Nanobody design against a GatB/YqeY domain-containing protein

The target is a GatB/YqeY domain-containing protein from Anaerolineae.

Target sequence: MNTQTQEPIRERLKIGLKAAMKARQHEVVSVLRSALSAIDNAEAVPLDASMVAVVGRLNEVARKELSEEQMRAIVQTEVDALKSSIADYQTLGKAEEAEQLQTQWEALNQYLF

Starting nanobody, numbered sequentially along the chain: QVQLQESGGGLVQAGGSLRLSCKASGIIFSLAMMTWYRQAPGKERELVALINSDGGTATVDSVKGRFTISRDNVQNTVYLEMNNLKPEDTAVYYCNARVFFAGKQYWGQGTQVTVSS

All structures and binding effects described here come from computation, and none has been measured.

Step 1. The nanobody takes two replacements, Thr59→Glu in CDR2 and Arg98→His in CDR3. The starting design has no reliable placement on the target, so neither old residue can be assigned a partner. Predicted binding is weaker, and the starting design remains the parent. The variant cannot be placed either, which leaves no structural explanation.

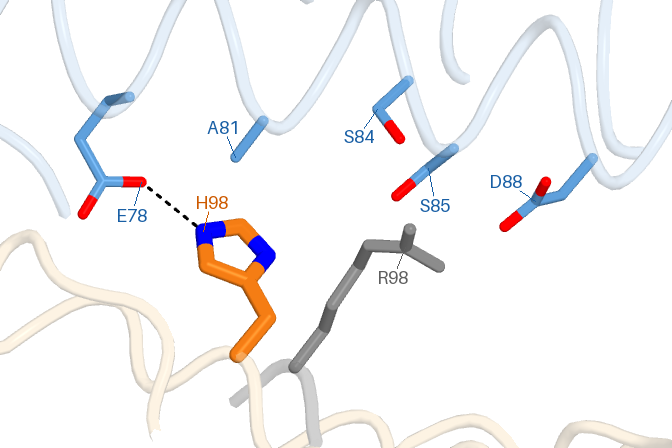
Arg98→His near target Glu78, Ser85 and Asp88, with the old side chain gray, the new one orange and target residues blue. These views use one predicted model apiece and draw its polar contacts as dashes; the text counts only contacts that most of the models share.

Step 2. Ala58→Val puts a branched side chain at a CDR2 position whose contacts are unknown. The result is a predicted loss, and alanine stays. With both poses uncertain, we cannot tell what the added bulk meets.

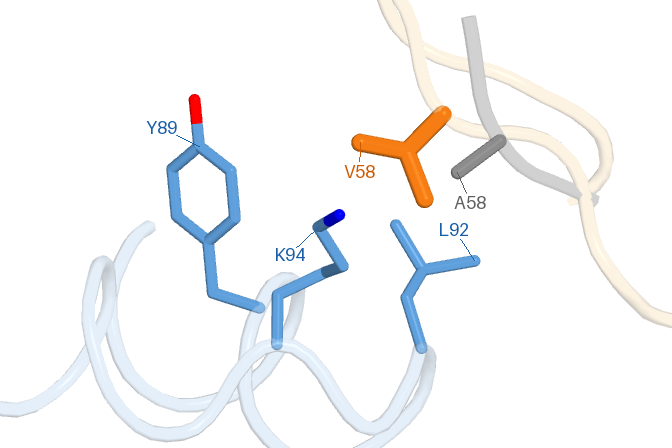
Ala58→Val with target Tyr89, Leu92 and Lys94.

Step 3. Arg98→Lys keeps the positive charge in CDR3 but trades a guanidinium group, still without a known partner, for an amine. Predicted affinity decreases, so the parent keeps arginine. No dependable pose emerges, though the result suggests that charge is not all that matters here in this background.

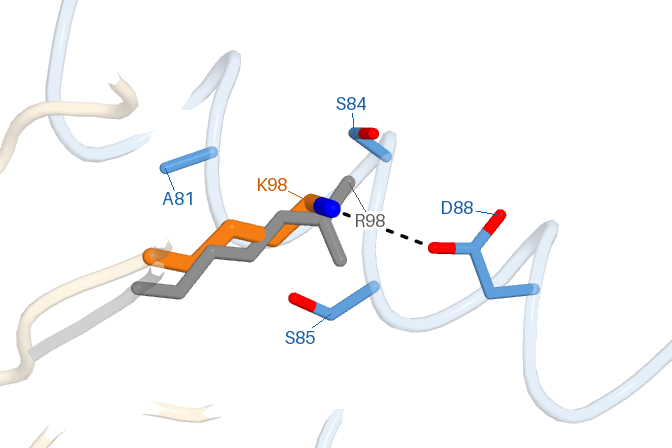
Arg98→Lys beside target Ala81, Ser84, Ser85 and Asp88.

Step 4. Phe100→Val exchanges an aromatic ring in CDR3, its contacts likewise undefined, for a smaller aliphatic group. The predicted effect is negative and the replacement is dropped. Lost hydrophobic surface is a possible cause, but there is no settled complex in which to check it.

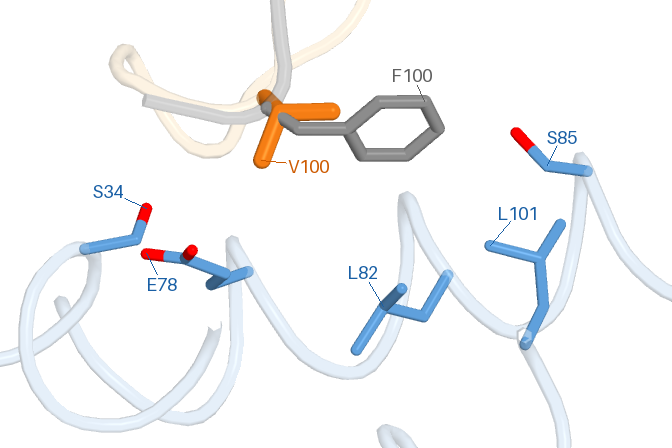
Phe100→Val with target Ser34, Glu78, Leu82 and Ser85.

Step 5. Gly56→Leu adds a side chain in CDR2 while Phe101→Gly removes one in CDR3. Neither old residue has established contacts. Predicted binding is much stronger, and this variant becomes the parent. The nanobody now has a defined pose, in which its Gly101 backbone hydrogen-bonds to the backbone of target Ala38 and also to target Asn41 and Glu78. Its Leu56 only grazes target Lys94 and Glu97. Removing the ring plausibly lets the CDR3 main chain lie against the target helices, although this step alone cannot divide the credit between the replacements.

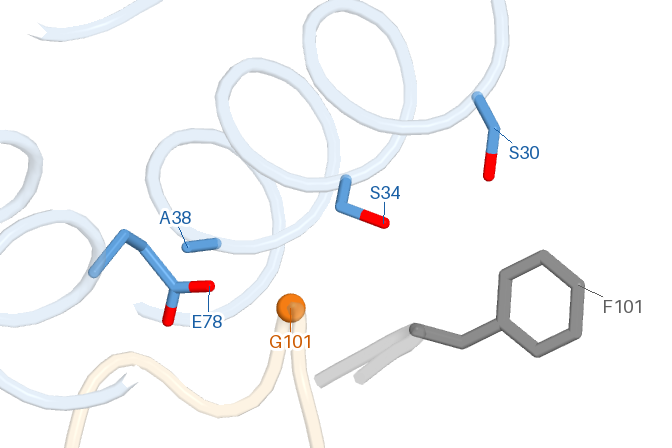
Phe101→Gly with target Ser30, Ser34, Ala38 and Glu78.

Step 6. Gly101→Ser adds a small polar side chain where the CDR3 backbone bonds to target Ala38, Asn41 and Glu78. There is a large predicted loss, and glycine is retained. Serine makes only glancing contact with target Ser34, Ser37 and Ala38, and the position's backbone hydrogen bonds are gone. Either there is too little room for a side chain, or the loop probably needs backbone angles that only glycine adopts easily.

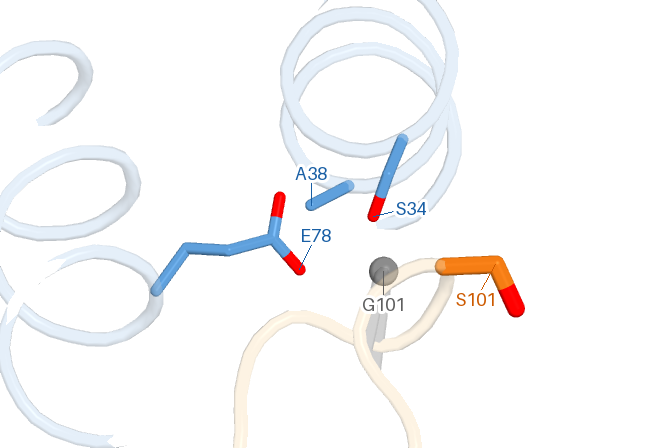
Gly101→Ser near target Ser34, Ala38 and Glu78.

Step 7. Arg98→Lys is tried in the present parent, where the arginine lies against target Ser84 and Ser85 and forms a salt bridge with Asp88. Predicted affinity is essentially unchanged, and the parent stands. Lysine rests on target Ala81 instead, without the salt bridge. That ion pair therefore seems dispensable in this background, and the contacts do not tell us why the same replacement is costly in step 3.

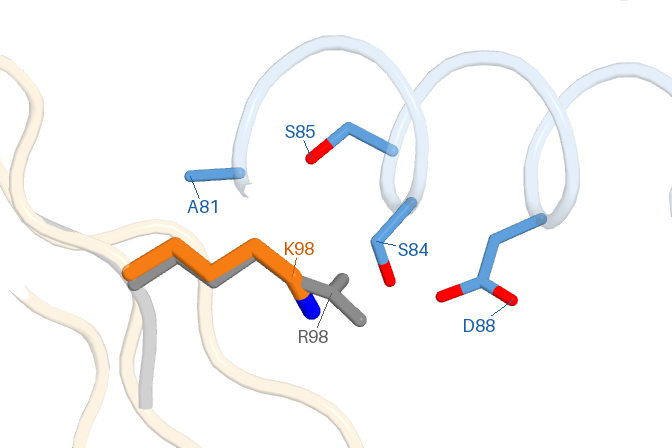
Arg98→Lys with target Ala81, Ser84, Ser85 and Asp88.

Step 8. Arg98→Glu and Phe100→Leu alter CDR3 together. In the parent, the arginine contacts target Ser84, Ser85 and Asp88, while the phenylalanine sits on target Ala81 and Leu82. Predicted affinity decreases sharply, and both replacements are discarded. The variant no longer docks in a reliable way. A carboxylate facing target Asp88 should be repelled, and leucine may cover the hydrophobic patch less well than the ring, but the two effects cannot be separated.

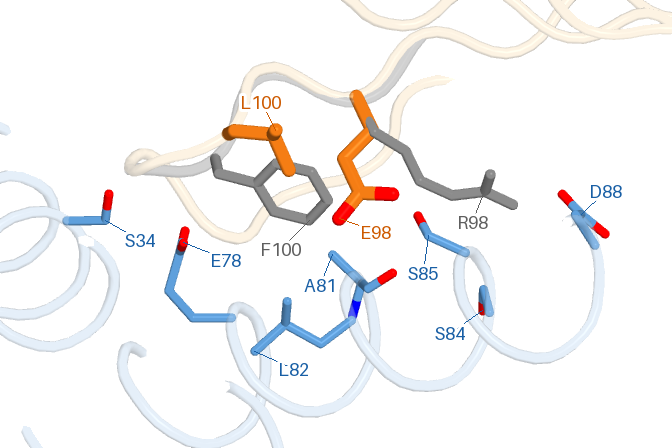
Arg98→Glu and Phe100→Leu laid onto the parent's pose, with target Ala81, Leu82, Ser84, Ser85 and Asp88.

Step 9. Met34→Val changes a CDR1 residue that has no persistent contact with the target. The predicted effect is positive, and Val34 is carried forward. Valine does not engage the target either, but elsewhere nanobody Arg98 gains a hydrogen bond to target Ser85, and nanobody Ala58 loses its packing against target Lys94. Position 34 usually points into the core of a nanobody, so a small adjustment in how the loops are presented is a reasonable inference.

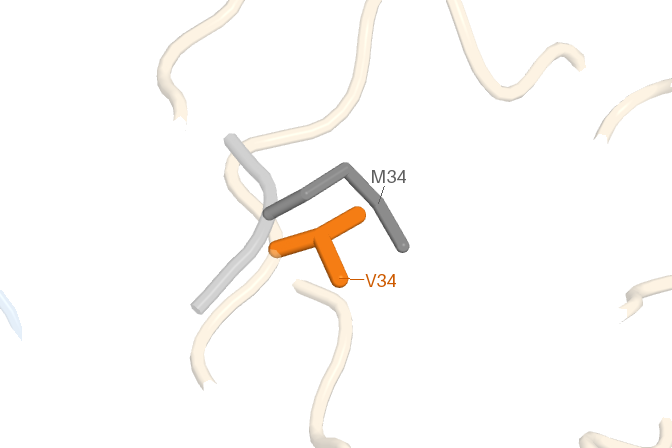
Met34→Val, with no target residue close enough to be drawn.

Step 10. Lys104→Arg swaps one basic side chain for another at a CDR3 position that just brushes target Thr77 and Glu78. Predicted binding is about the same, so lysine stays. Arginine makes the same marginal contacts, and its extra hydrogen-bond donors apparently find little to do.

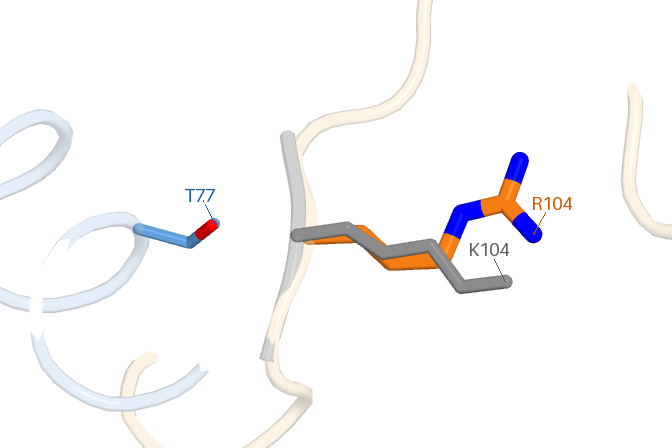
Lys104→Arg next to target Thr77.

Step 11. Gln105→Glu turns an amide into an acid where CDR3 leans on target Ala81. The predicted effect is neutral, and the parent is kept. Glutamate holds no consistent contact with the target, which suggests that the glutamine's packing contributes little.

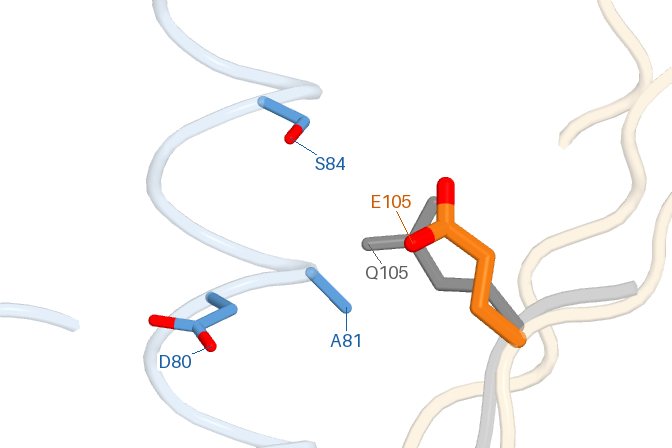
Gln105→Glu with target Asp80, Ala81 and Ser84.

Step 12. Leu50→Gly removes a CDR2 side chain that nestles against target Tyr89 and Leu92. Predicted binding is far weaker, and leucine remains. The variant has no trustworthy pose. The likeliest reading is that leucine fills a hydrophobic contact that helps anchor the nanobody, though glycine could also loosen the strand it sits in.

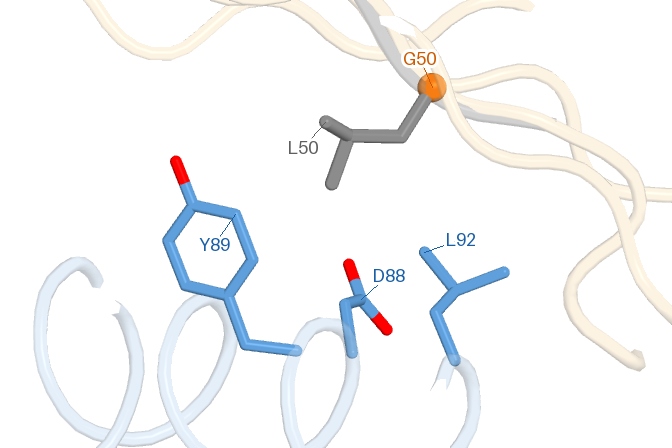
Leu50→Gly laid onto the parent's pose, with target Asp88, Tyr89 and Leu92.

Step 13. Leu31→Arg puts a charge in CDR1, in place of a hydrophobic residue with no lasting target contact. Predicted affinity increases, making this the new parent. Arginine also has no stable partner on the target, so the contacts do not explain the improvement. An effect on loop conformation or long-range electrostatics is possible.

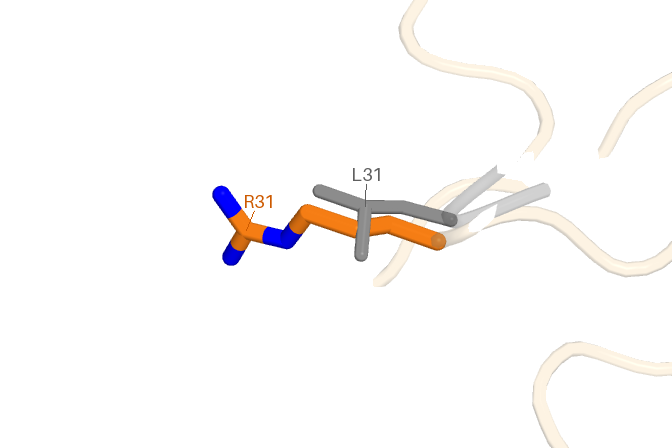
Leu31→Arg, with no target residue near enough to appear.

Step 14. Ala58→Val is tried again, now with the CDR2 alanine seated against target Leu92. A predicted loss follows, as in step 2, and alanine is kept. Valine still contacts target Leu92 and reaches Lys94 as well, so touching more of the target does not guarantee a better fit. Its branched side chain may crowd this part of the interface.

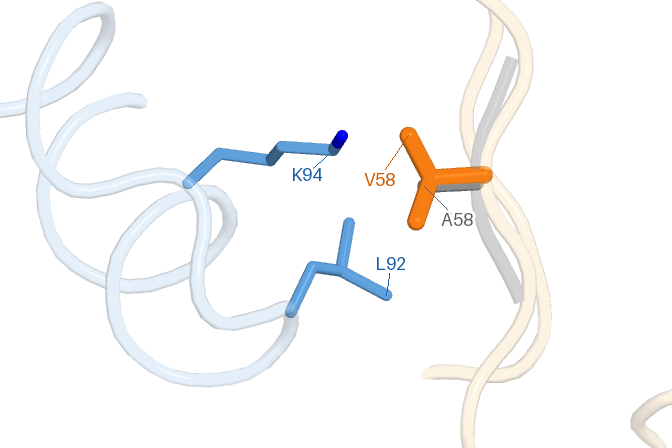
Ala58→Val beside target Leu92 and Lys94.

Step 15. Gly101→Phe restores the starting CDR3 residue at a position whose backbone, in this parent, hydrogen-bonds to target Glu78. The predicted effect is strongly negative, and glycine stays. Phenylalanine merely skims target Ser34 and Ser37, and the hydrogen bond disappears. Since both a small polar residue and a large aromatic one fare badly, the loop seems to need glycine's size or flexibility. This reversal also supports a major role for Gly101 in the predicted gain of step 5.

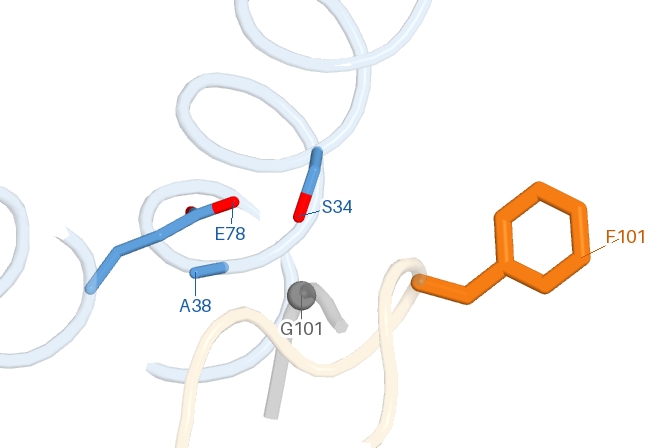
Gly101→Phe with target Ser34, Ala38 and Glu78.

Step 16. Leu50→Ala and Ala58→Ser come together in CDR2. Both old residues lie against target Leu92, and the leucine also meets target Tyr89. The predicted loss is large, so neither is adopted. Nanobody Ser58 maintains its packing with target Leu92, whereas nanobody Ala50 scarcely reaches that residue and loses target Tyr89. Taken with step 12, this points to the shortened side chain at position 50, although a cost from the serine cannot be excluded.

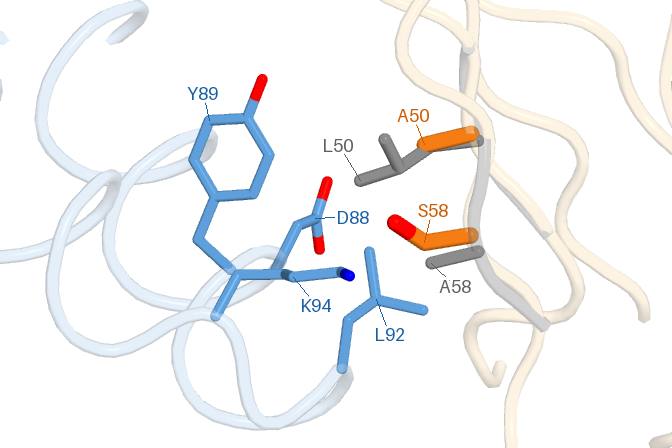
Leu50→Ala and Ala58→Ser with target Asp88, Tyr89, Leu92 and Lys94.

Step 17. Leu56→Gly in CDR2 is paired with Lys104→Ala in CDR3. The leucine now rests against target Glu97, and the lysine lightly touches target Thr77 and Glu78. Predicted binding is weaker, and the parent is unchanged. In the nanobody, Gly56 has no sustained target contact, Ala104 keeps the lysine's faint ones, and Gln105 comes away from target Ala81. Step 11 suggests that this last contact matters little, so removal of the leucine is the more plausible cause, but the lost positive charge may also count.

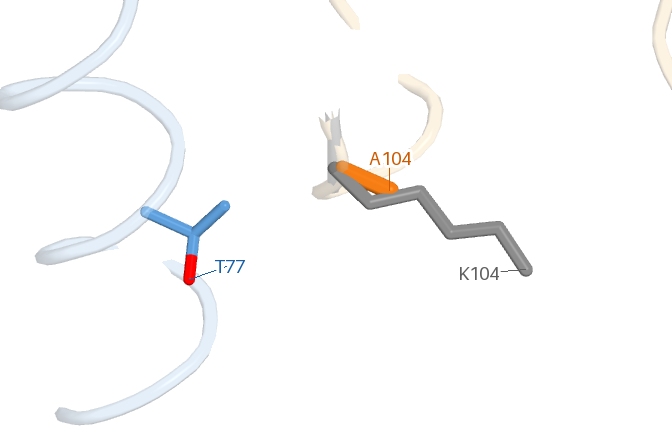
Lys104→Ala next to target Thr77.

The best design is the parent established in step 13, which carries Leu31→Arg, Met34→Val, Gly56→Leu and Phe101→Gly. Its predicted binding is much stronger than that of the starting nanobody, and its interface is modelled with confidence.

Final sequence: QVQLQESGGGLVQAGGSLRLSCKASGIIFSRAMVTWYRQAPGKERELVALINSDGLTATVDSVKGRFTISRDNVQNTVYLEMNNLKPEDTAVYYCNARVFGAGKQYWGQGTQVTVSS

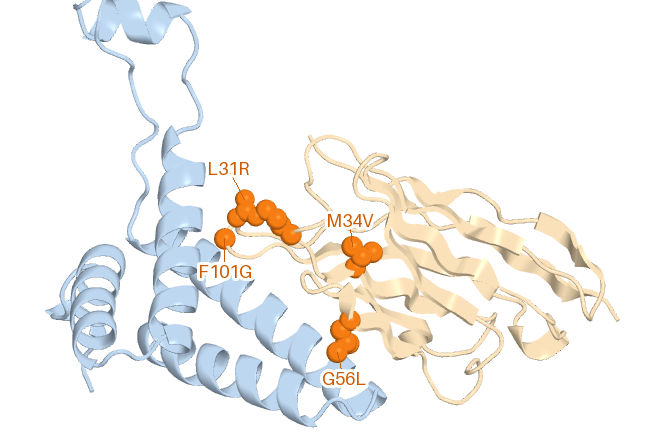
The whole final complex, with the target pale blue, the nanobody pale orange and the side chains that differ from the start as orange spheres.

Against this target, the predictions favor a binder that brings its CDR3 main chain close to the helical surface. The backbones of nanobody Gly101, Ala102 and Gly103 all hydrogen-bond to target Glu78, and position 101 is best left as glycine, since serine and phenylalanine each bring a large predicted loss. Beside this segment, nanobody Phe100 covers target Leu82, and neither variant with an aliphatic residue there is favored.

The predictions also favor closely fitted hydrophobic packing around target Tyr89 and Leu92. Nanobody Leu50 is central to this patch, accompanied by Met33, framework Leu47 and Ala58, while its Asn52 hydrogen-bonds to target Tyr89. Position 50 appears to need leucine's bulk, whereas position 58 does better with alanine than with valine. Nanobody Leu56, against target Glu97, seems worth keeping, though it is never changed alone.

Between these regions, target Asp88 takes a salt bridge from nanobody Arg98 and a hydrogen bond from framework Tyr37. Arginine is the safest choice at position 98, with lysine tolerated in one background and not in another. The roles of nanobody Met33, Tyr37, Leu47 and Asn52 rest on the modelled structure alone. Its positions 104 and 105 accept arginine and glutamate respectively with little predicted effect, and Arg31 and Val34 are favored without steady target contact. What the predictions argue against is adding a side chain at 101, shrinking 50 or 100, enlarging 58 to valine and, more tentatively, placing an acid opposite target Asp88.